The target is a DUF2442 domain-containing protein from Gammaproteobacteria, and the binder is a nanobody; residues are numbered sequentially along each chain, not by an antibody scheme.

Target sequence: MMPDEIFIEDVKQVGTYQLSLTFSDGKETVIDFEGFLKATSNPHIRKYLDITKFQEYSLMDGDLQWNDYDLCFPVADLYENRNIESDKSDVA

Starting nanobody, the first baseline: QVQLQESGGGLVQTGGSLRLSCKASGRTSSILLMAWSRQAPGKQREFVASILWGEGTTYYSGSVKGRFTVSRDNAKETVYLQMNDLKPEDSAVYYCAATLRHETSRGYTNEIYWGRGTQVTVSS

Modelled complex:
Amino acid sequence: MMPDEIFIEDVKQVGTYQLSLTFSDGKETVIDFEGFLKATSNPHIRKYLDITKFQEYSLMDGDLQWNDYDLCFPVADLYENRNIESDKSDVA
Amino acid sequence: QVQLQESGGGLVQTGGSLRLSCKASGRTSSILLMAWSRQAPGKQREFVASILWGEGTTYYSGSVKGRFTVSRDNAKETVYLQMNDLKPEDSAVYYCAATLRHETSRGYTNEIYWGRGTQVTVSS
């Protein structure tokens, strides 16, 4: 009776702000966080554009998180890659 | 554990060039990314450039893009920073950093290690 729940099993960095996530059902998704980090005016979030801070991501109990959940994303959003990457055509 | 040794700093004229090196030793097989940051007197440390160890992807701060080039030599476990068209504003202590993966009972975290730094002084 173990998991019918989806969680993150592994994280591999494939670009400066690009992480490849492997989920418990075997799905792999590449997410680029640069758009999300640049789209906000909140300095609490924008600080992660400093790659030395972005690099401190962790996998904890199936969650992708930074600095004791200071920055985190719902696993379902990561699974579907929604609410993370912005539409670049609207920024310009 | 990893140890980082920077070299190649010194005094150079405005418009000149320097090449910094950072040699990694110890548990280097776990390196994910290496980076250069710098700190001028009275200022906060700022990011300069980075390179992903596996992918080789580079990234630069806006203040150095087009003038600085980060590269690596995996056989020597060394990262380089080629600094061209140097300006007095580039004067700082330059630090090498490496990010390594650390396994835990609940998953893993990444740890960052810093070198001791090397002084770069650009005279006008």
């Amino acid at each position: 009776m173990m998991p019918d729940e989806i969680f993150i099993e592994d994280v591999k960095q494939v670009g400066t702000y690009q992480l490849s996530l492997t989920f418990s059902d075997g799905k792999e998704t590449v997410i680029d966080f640069e758009g999300f980090l640049k789209a906000t005016s909140n300095p609490h979030i924008r600080k992660y554009l400093d790659i030395t801070k972005f690099q401190e991501y962790s996998l904890m109990d199936g969650d992708l998180q930074w600095n004791d959940y200071d920055l985190c994303f719902p696993v379902a959003d990561l699974y579907e890659n929604r609410n993370i990457e912005s539409d670049k055509s609207d920024v310009a | 554990q990893v140890q980082l040794q920077e070299s190649g700093g010194g005094l150079v004229q405005t418009g000149g060039s320097l090449r910094l090196s950072c040699k990694a030793s110890g548990r280097t097989s776990s390196i994910l990314l290496m980076a250069w940051s710098r700190q001028a007197p009275g200022k906060q440390r700022e990011f300069v450039a980075s390179i992903l160890w596996g992918e080789g992807t580079t990234y630069y701060s806006g203040s150095v893009k087009g003038r600085f080039t980060v590269s690596r030599d995996n056989a020597k476990e060394t990262v380089y920073l080629q600094m061209n068209d140097l300006k007095p504003e580039d004067s700082a202590v330059y630090y090498c950093a490496a990010t390594l993966r650390h396994e835990t009972s609940r998953g893993y975290t990444n740890e960052i290690y810093w070198g001791r730094g090397t002084q770069v002084t650009v005279s006008s």

The structures and the binding outcomes reported here are all computed predictions, and none has been tested by experiment.

Versus the baseline, the L32Y mutant is probably the weaker binder, by a wide margin. Leu32 lies in CDR1 at the edge of the contact area, where it only grazes the target's Gln55 and Tyr57. With Tyr32 the model finds no placement it trusts, so no new contacts can be read. The larger, aromatic side chain may be too bulky for this spot. The starting design remains the baseline.

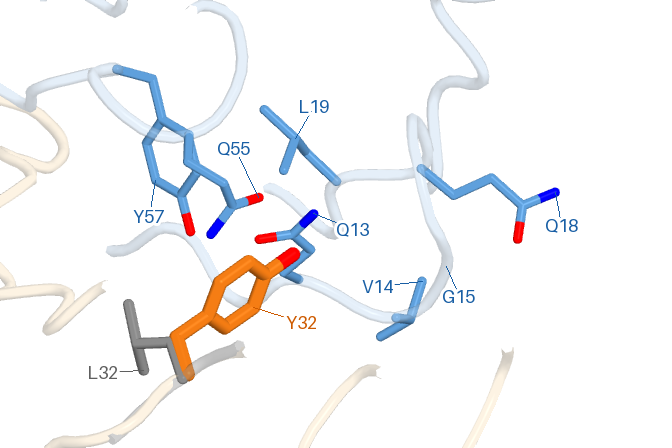
Close-up of L32Y laid onto the baseline's pose, with the old side chain gray, the new one orange and target residues, including Gln55 and Tyr57, blue. Here and below, any dashes link polar atoms that lie close in one sampled model; the text goes by what most predictions agree on, which may be fewer bonds.

Status of Y108R: predicted affinity is retained from the baseline, with little to separate the two. Tyr108, in CDR3, pairs backbone to backbone with the target's Leu59, packs against Val11 and Leu59, and hydrogen-bonds through its side chain to the backbone of Val11. Arg108 keeps the backbone pairing, the side-chain hydrogen bond and the Val11 packing, but gives up the packing on Leu59. It also forms a salt bridge with the target's Asp10, while the binder's Arg101 loses its own. One positive charge seems to stand in for another, which would fit the level result. The baseline does not change.

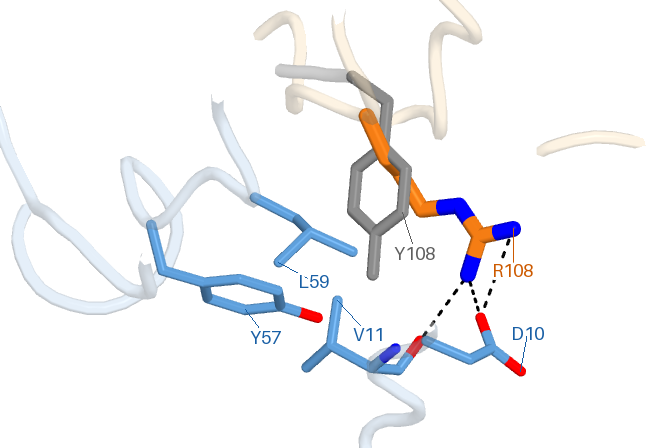
Close-up of Y108R with the target's Asp10, Val11, Tyr57 and Leu59.

Model output for T99D: strongly impaired binding to the target. Thr99 sits in CDR3 and packs against the target's Gln55. The Asp99 version has no reliable predicted pose, so its contacts are unknown. A likely difficulty is the new negative charge, which faces a neutral glutamine whose chain neighbor, Glu56, is itself acidic. The mutation is not carried forward.

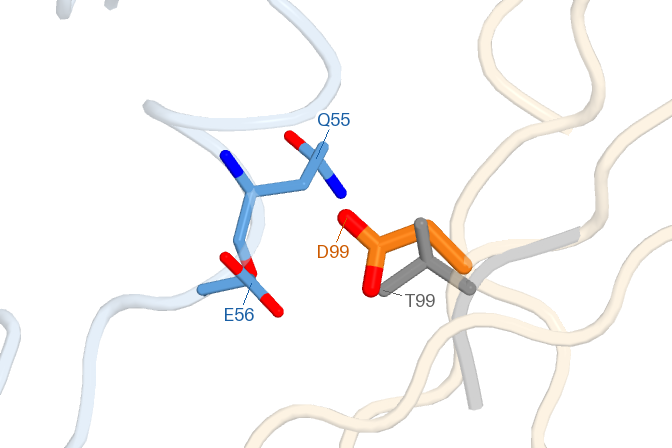
Close-up of T99D laid onto the baseline's pose, with the target's Gln55 and Glu56.

T99Y + N110Q vs. the baseline: much weaker, by prediction. Both mutations are in CDR3. Thr99 packs on the target's Gln55, while the side chain of Asn110 hydrogen-bonds to the backbone of Gln55 and packs on Tyr57. Neither Tyr99 nor Gln110 can be assigned contacts, because the complex is not modelled with confidence. Both new side chains are larger than the ones they replace, so crowding around Gln55 is a plausible cause, but the pair does not show which mutation matters more. The starting design stays in place.

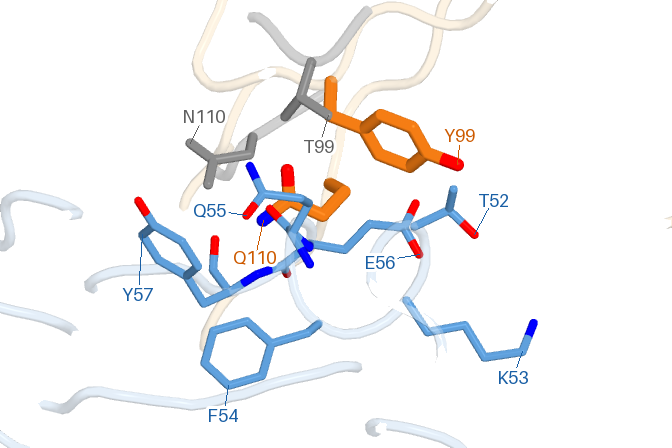
Close-up of T99Y and N110Q laid onto the baseline's pose, with target residues including Gln55, Glu56 and Tyr57.

Versus the baseline, the T99S + R106N mutant is probably the stronger binder. Both positions are in CDR3. Thr99 only packs on the target's Gln55; Ser99 packs there and also hydrogen-bonds to it. Arg106 packs on Met60 and Asp61, forms a salt bridge with Asp61 and pairs with it through the backbone. Asn106 keeps the backbone pairing and the Asp61 packing, replaces the salt bridge with a hydrogen bond, and loses Met60. Elsewhere, the binder's Tyr59 gains a hydrogen bond to the target's Glu34, Ile112 shifts its packing from Thr52 to Gln55, and Thr109 leaves Ser58. The added polar contact at Gln55 may help, though the two mutations are not separated here. This double mutant becomes the baseline.

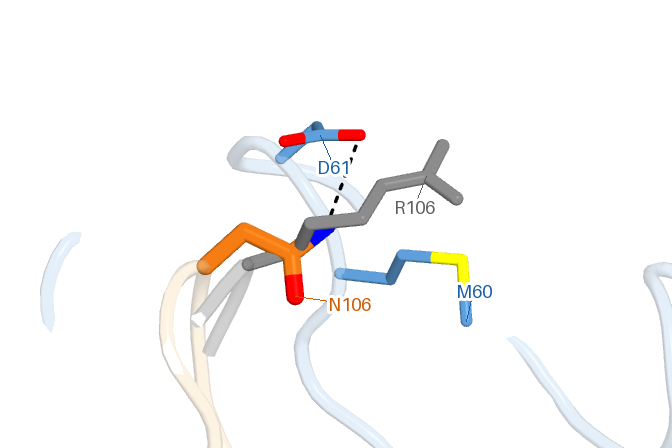
Close-up of R106N with the target's Met60 and Asp61.

Status of S99T: predicted affinity is diminished versus the baseline. This single mutation restores threonine at position 99 while leaving Asn106 in place. Thr99 still packs on the target's Gln55 but no longer hydrogen-bonds to it, and the binder's Ile112 moves its packing from Gln55 back to Thr52. The lost hydrogen bond is a reasonable explanation, and the result suggests that Ser99 contributes to the new baseline's advantage. Ser99 is kept.

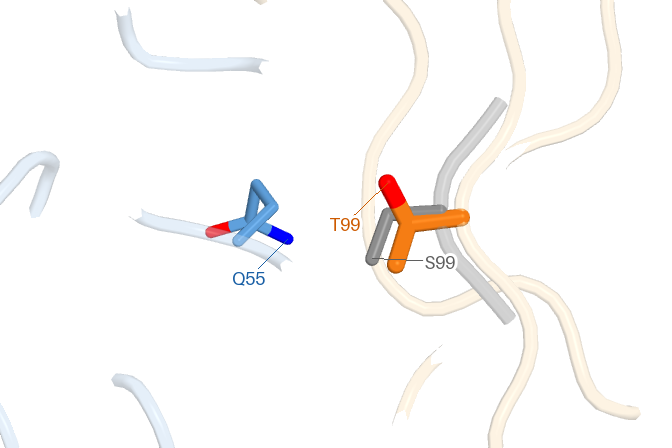
Close-up of S99T with the target's Gln55.

Model output for I112K: severely impaired binding to the target. Ile112, near the end of CDR3, packs its nonpolar side chain against the target's Gln55. Once lysine takes its place, the predicted complex is too uncertain for contacts to be assigned. Putting a charged side chain where a greasy one packs probably carries a cost, and the target's own Lys53 is close by. The baseline is unchanged.

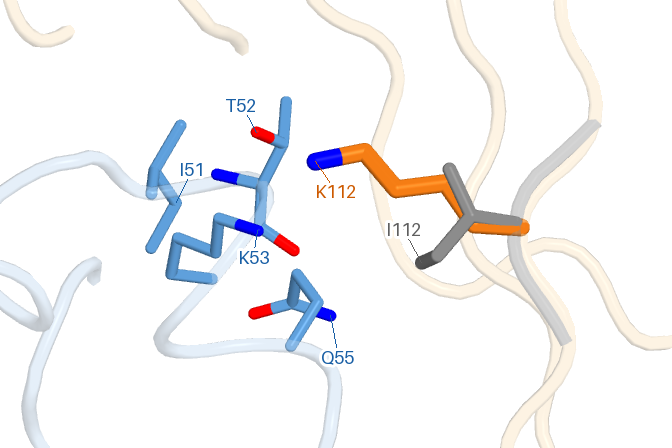
Close-up of I112K laid onto the baseline's pose, with the target's Ile51, Thr52, Lys53 and Gln55.

E55D + S99T vs. the baseline: weaker, by prediction. Glu55 of the binder, in CDR2, makes only marginal contact with the target's Val14, and Asp55 does the same. At position 99 the hydrogen bond to the target's Gln55 disappears again while the packing remains. Around them, the binder's Asn110 gains packing on Glu56 and a backbone pairing with Tyr57, Ile112 returns from Gln55 to Thr52, and Leu52 loses Val14. S99T is also predicted to weaken binding by itself, so it may account for this result; what E55D adds is unresolved. Neither mutation is adopted.

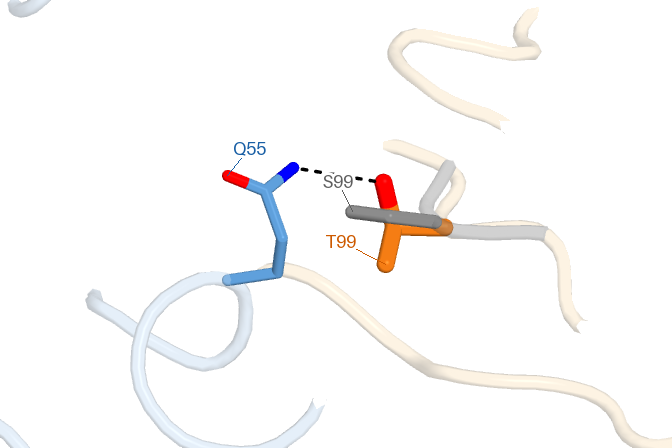
Close-up of S99T from the double mutant, with the target's Gln55.

Versus the baseline, the R101W + N110Q mutant is probably the weaker binder, and by a large margin. In CDR3, the side chain of Arg101 hydrogen-bonds to the backbone of the target's Val11, and that of Asn110 does the same with the backbones of Gln55 and Tyr57, while also packing on Tyr57. Neither replacement yields a pose firm enough to interpret. Tryptophan lacks arginine's positive charge, a probable drawback beside the target's acidic Asp10, but Gln110 could be equally responsible. Arg101 and Asn110 both stay.

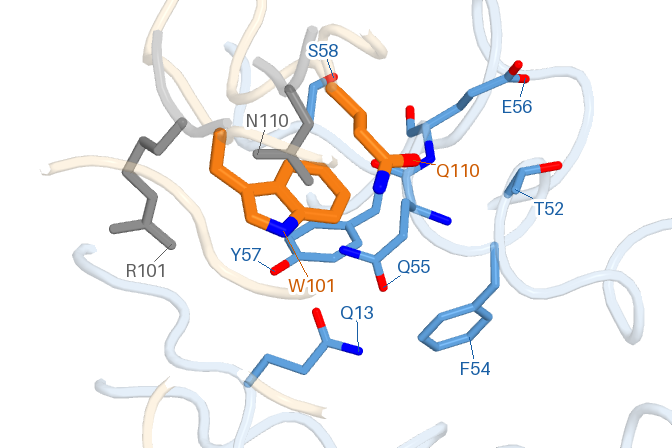
Close-up of R101W and N110Q laid onto the baseline's pose, with target residues including Gln13, Gln55 and Tyr57.

Status of L33T + T58D: predicted affinity is greatly diminished versus the baseline. Leu33, in CDR1, packs on the target's Ile51 and Gln55. Thr33 gains a hydrogen bond to Gln55 and still packs there, but loses Ile51. Position 58, in CDR2, has only slight contact with the target's Thr16 before and after. The binder's Tyr59 also loses its hydrogen bond to Glu34, and Ile112 gains packing on Glu56. Trading a nonpolar side chain for a polar one beside Ile51 may be harmful, though T58D is not ruled out as the cause. The baseline holds.

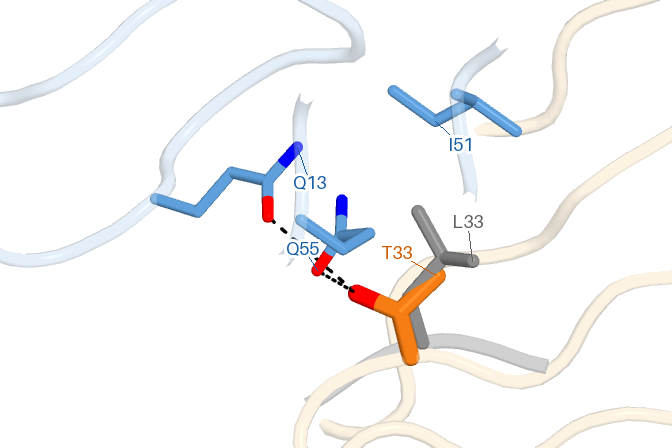
Close-up of L33T with the target's Gln13, Ile51 and Gln55.

Model output for N110P: heavily impaired binding to the target. Here position 110 changes alone. The side chain of Asn110 hydrogen-bonds to the backbones of the target's Gln55 and Tyr57 and packs on Tyr57. For Pro110 no dependable pose emerges. Proline's side chain cannot form hydrogen bonds, so those links are presumably lost. Asn110 is retained.

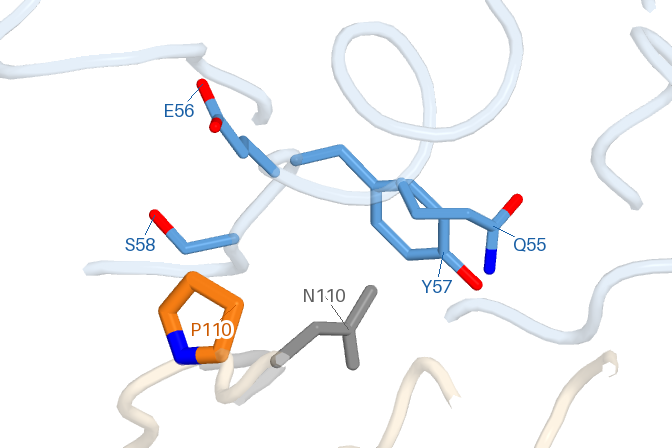
Close-up of N110P laid onto the baseline's pose, with the target's Gln55, Glu56, Tyr57 and Ser58.

A35N + G107D vs. the baseline: far weaker, by prediction. Ala35, in CDR1, lies close to the target's Ile51 and Thr52 with little real contact, and Gly107, in CDR3, is similarly placed beside Leu59. After the change the model gives no interface worth reading. Both mutations put larger, polar side chains where very small ones sit near nonpolar target residues, which may be the trouble, but their separate effects are unknown. Neither is accepted.

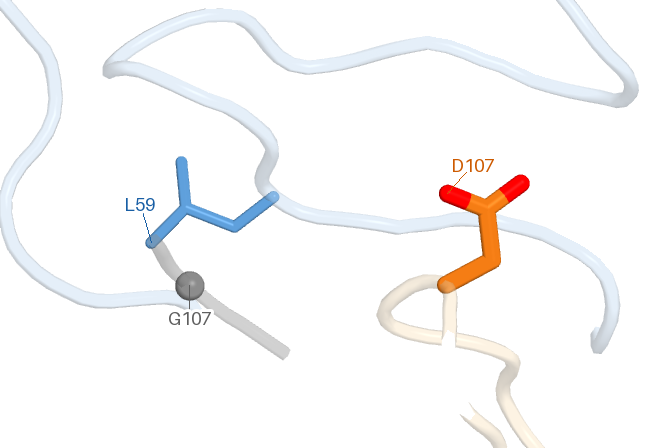
Close-up of G107D laid onto the baseline's pose, with the target's Leu59.

Versus the baseline, the Y59D mutant is probably an equally good binder. Tyr59, in CDR2, packs on the target's Thr16 and Tyr17 and hydrogen-bonds to Glu34. Asp59 keeps only the packing on Thr16. The contacts do not explain why so much can be lost at no predicted cost; this edge of the interface may simply contribute little. Tyr59 remains in the baseline.

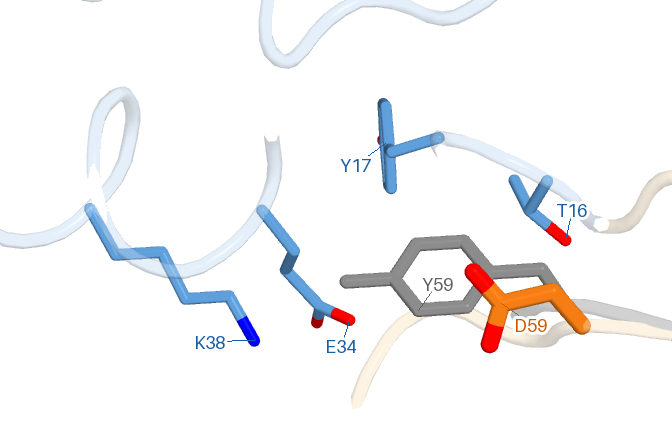
Close-up of Y59D with the target's Thr16, Tyr17, Glu34 and Lys38.

Status of Y108V: predicted affinity is improved over the baseline. In this baseline, Tyr108 of CDR3 pairs backbone to backbone with the target's Leu59 and packs on it. Val108 keeps both contacts and adds packing on Val11, while the binder's Leu52 loses Val14. A compact nonpolar side chain appears well matched to Val11 and Leu59. The mutation is carried forward, so the baseline now has Ser99, Asn106 and Val108.

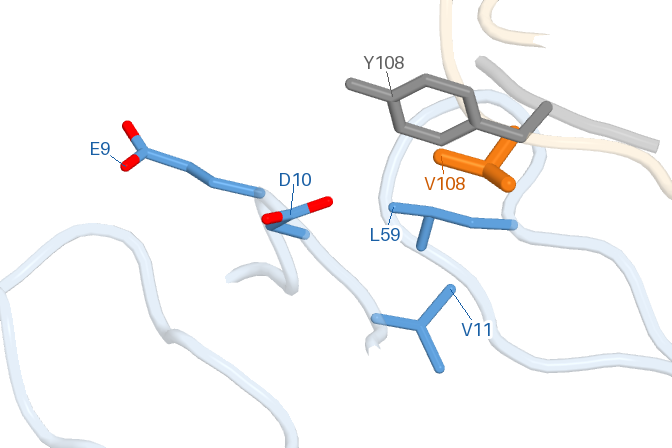
Close-up of Y108V with the target's Glu9, Asp10, Val11 and Leu59.

Model output for S99N: strongly impaired binding to the target. Asn99 keeps both the hydrogen bond to the target's Gln55 and the packing on it. The binder's Asn110 even gains a side-chain hydrogen bond to the backbone of Tyr57, although Ile112 loses its packing on Gln55. These contacts do not account for so large a drop. Asparagine is bulkier than serine, so a tight fit is possible but unproven. Ser99 stays.

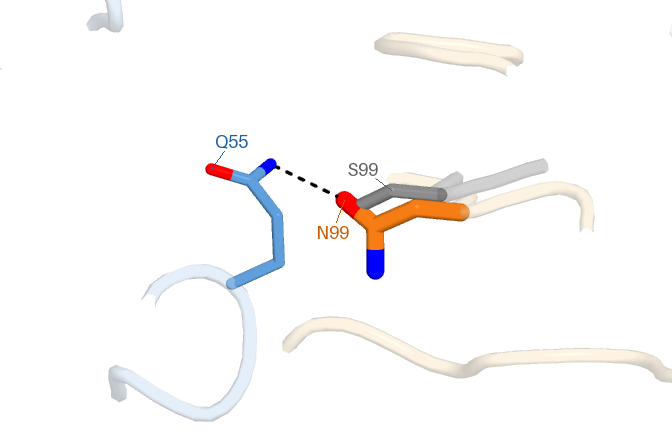
Close-up of S99N with the target's Gln55.

T57L vs. the baseline: equivalent, by prediction. Thr57, in CDR2, has only a fleeting contact with the target's Thr16. Leu57 packs on Gly15 instead. Glycine offers no side chain to pack against, which may be why the extra contact brings no predicted gain. The baseline keeps Thr57.

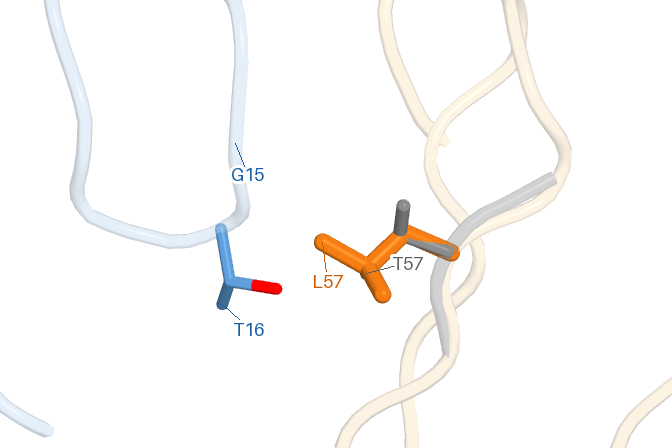
Close-up of T57L with the target's Gly15 and Thr16.

The overall best design is therefore the Y108V mutant, which differs from the starting nanobody by T99S, R106N and Y108V. It is predicted to bind better than the start, with a confidently modelled interface.

Final sequence: QVQLQESGGGLVQTGGSLRLSCKASGRTSSILLMAWSRQAPGKQREFVASILWGEGTTYYSGSVKGRFTVSRDNAKETVYLQMNDLKPEDSAVYYCAASLRHETSNGVTNEIYWGRGTQVTVSS

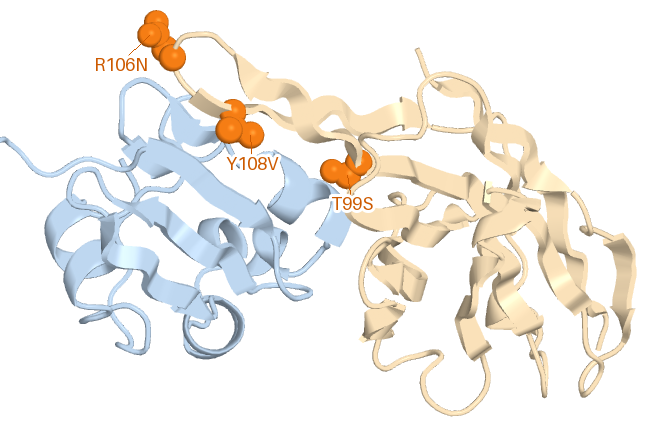
The whole final complex, with the target pale blue, the binder pale orange and the side chains that differ from the start shown as orange spheres.

For this target, the predictions favor a binder that works mainly through CDR3, supported by Leu33 in CDR1. Position 99 calls for a small side chain that can hydrogen-bond to the target's Gln55. Serine is favored over threonine, and aspartate and asparagine fare much worse, so a hydrogen bond there is not enough by itself. Position 108 favors compact, nonpolar valine against Val11 and Leu59; tyrosine is second to it, and arginine only matched tyrosine in the starting design.

Asparagine is the favored choice at 110, where it reaches the backbone of the target's Gln55. Proline fails there alone, and glutamine appears only in failed pairs. Position 112 wants a nonpolar side chain such as isoleucine, not lysine. Arginine at 101 suits the acidic Asp10 and the backbone of Val11, though its replacement was tried only alongside N110Q. Asparagine at 106 pairs with Asp61, but its share of the gain was never isolated.

The predictions advise against tyrosine at 32. They also urge caution about polar replacements at 33, 35 and 107, which were tested only in pairs. Positions 57 and 59 in CDR2 look more forgiving, since the single changes tried there left predicted binding about level.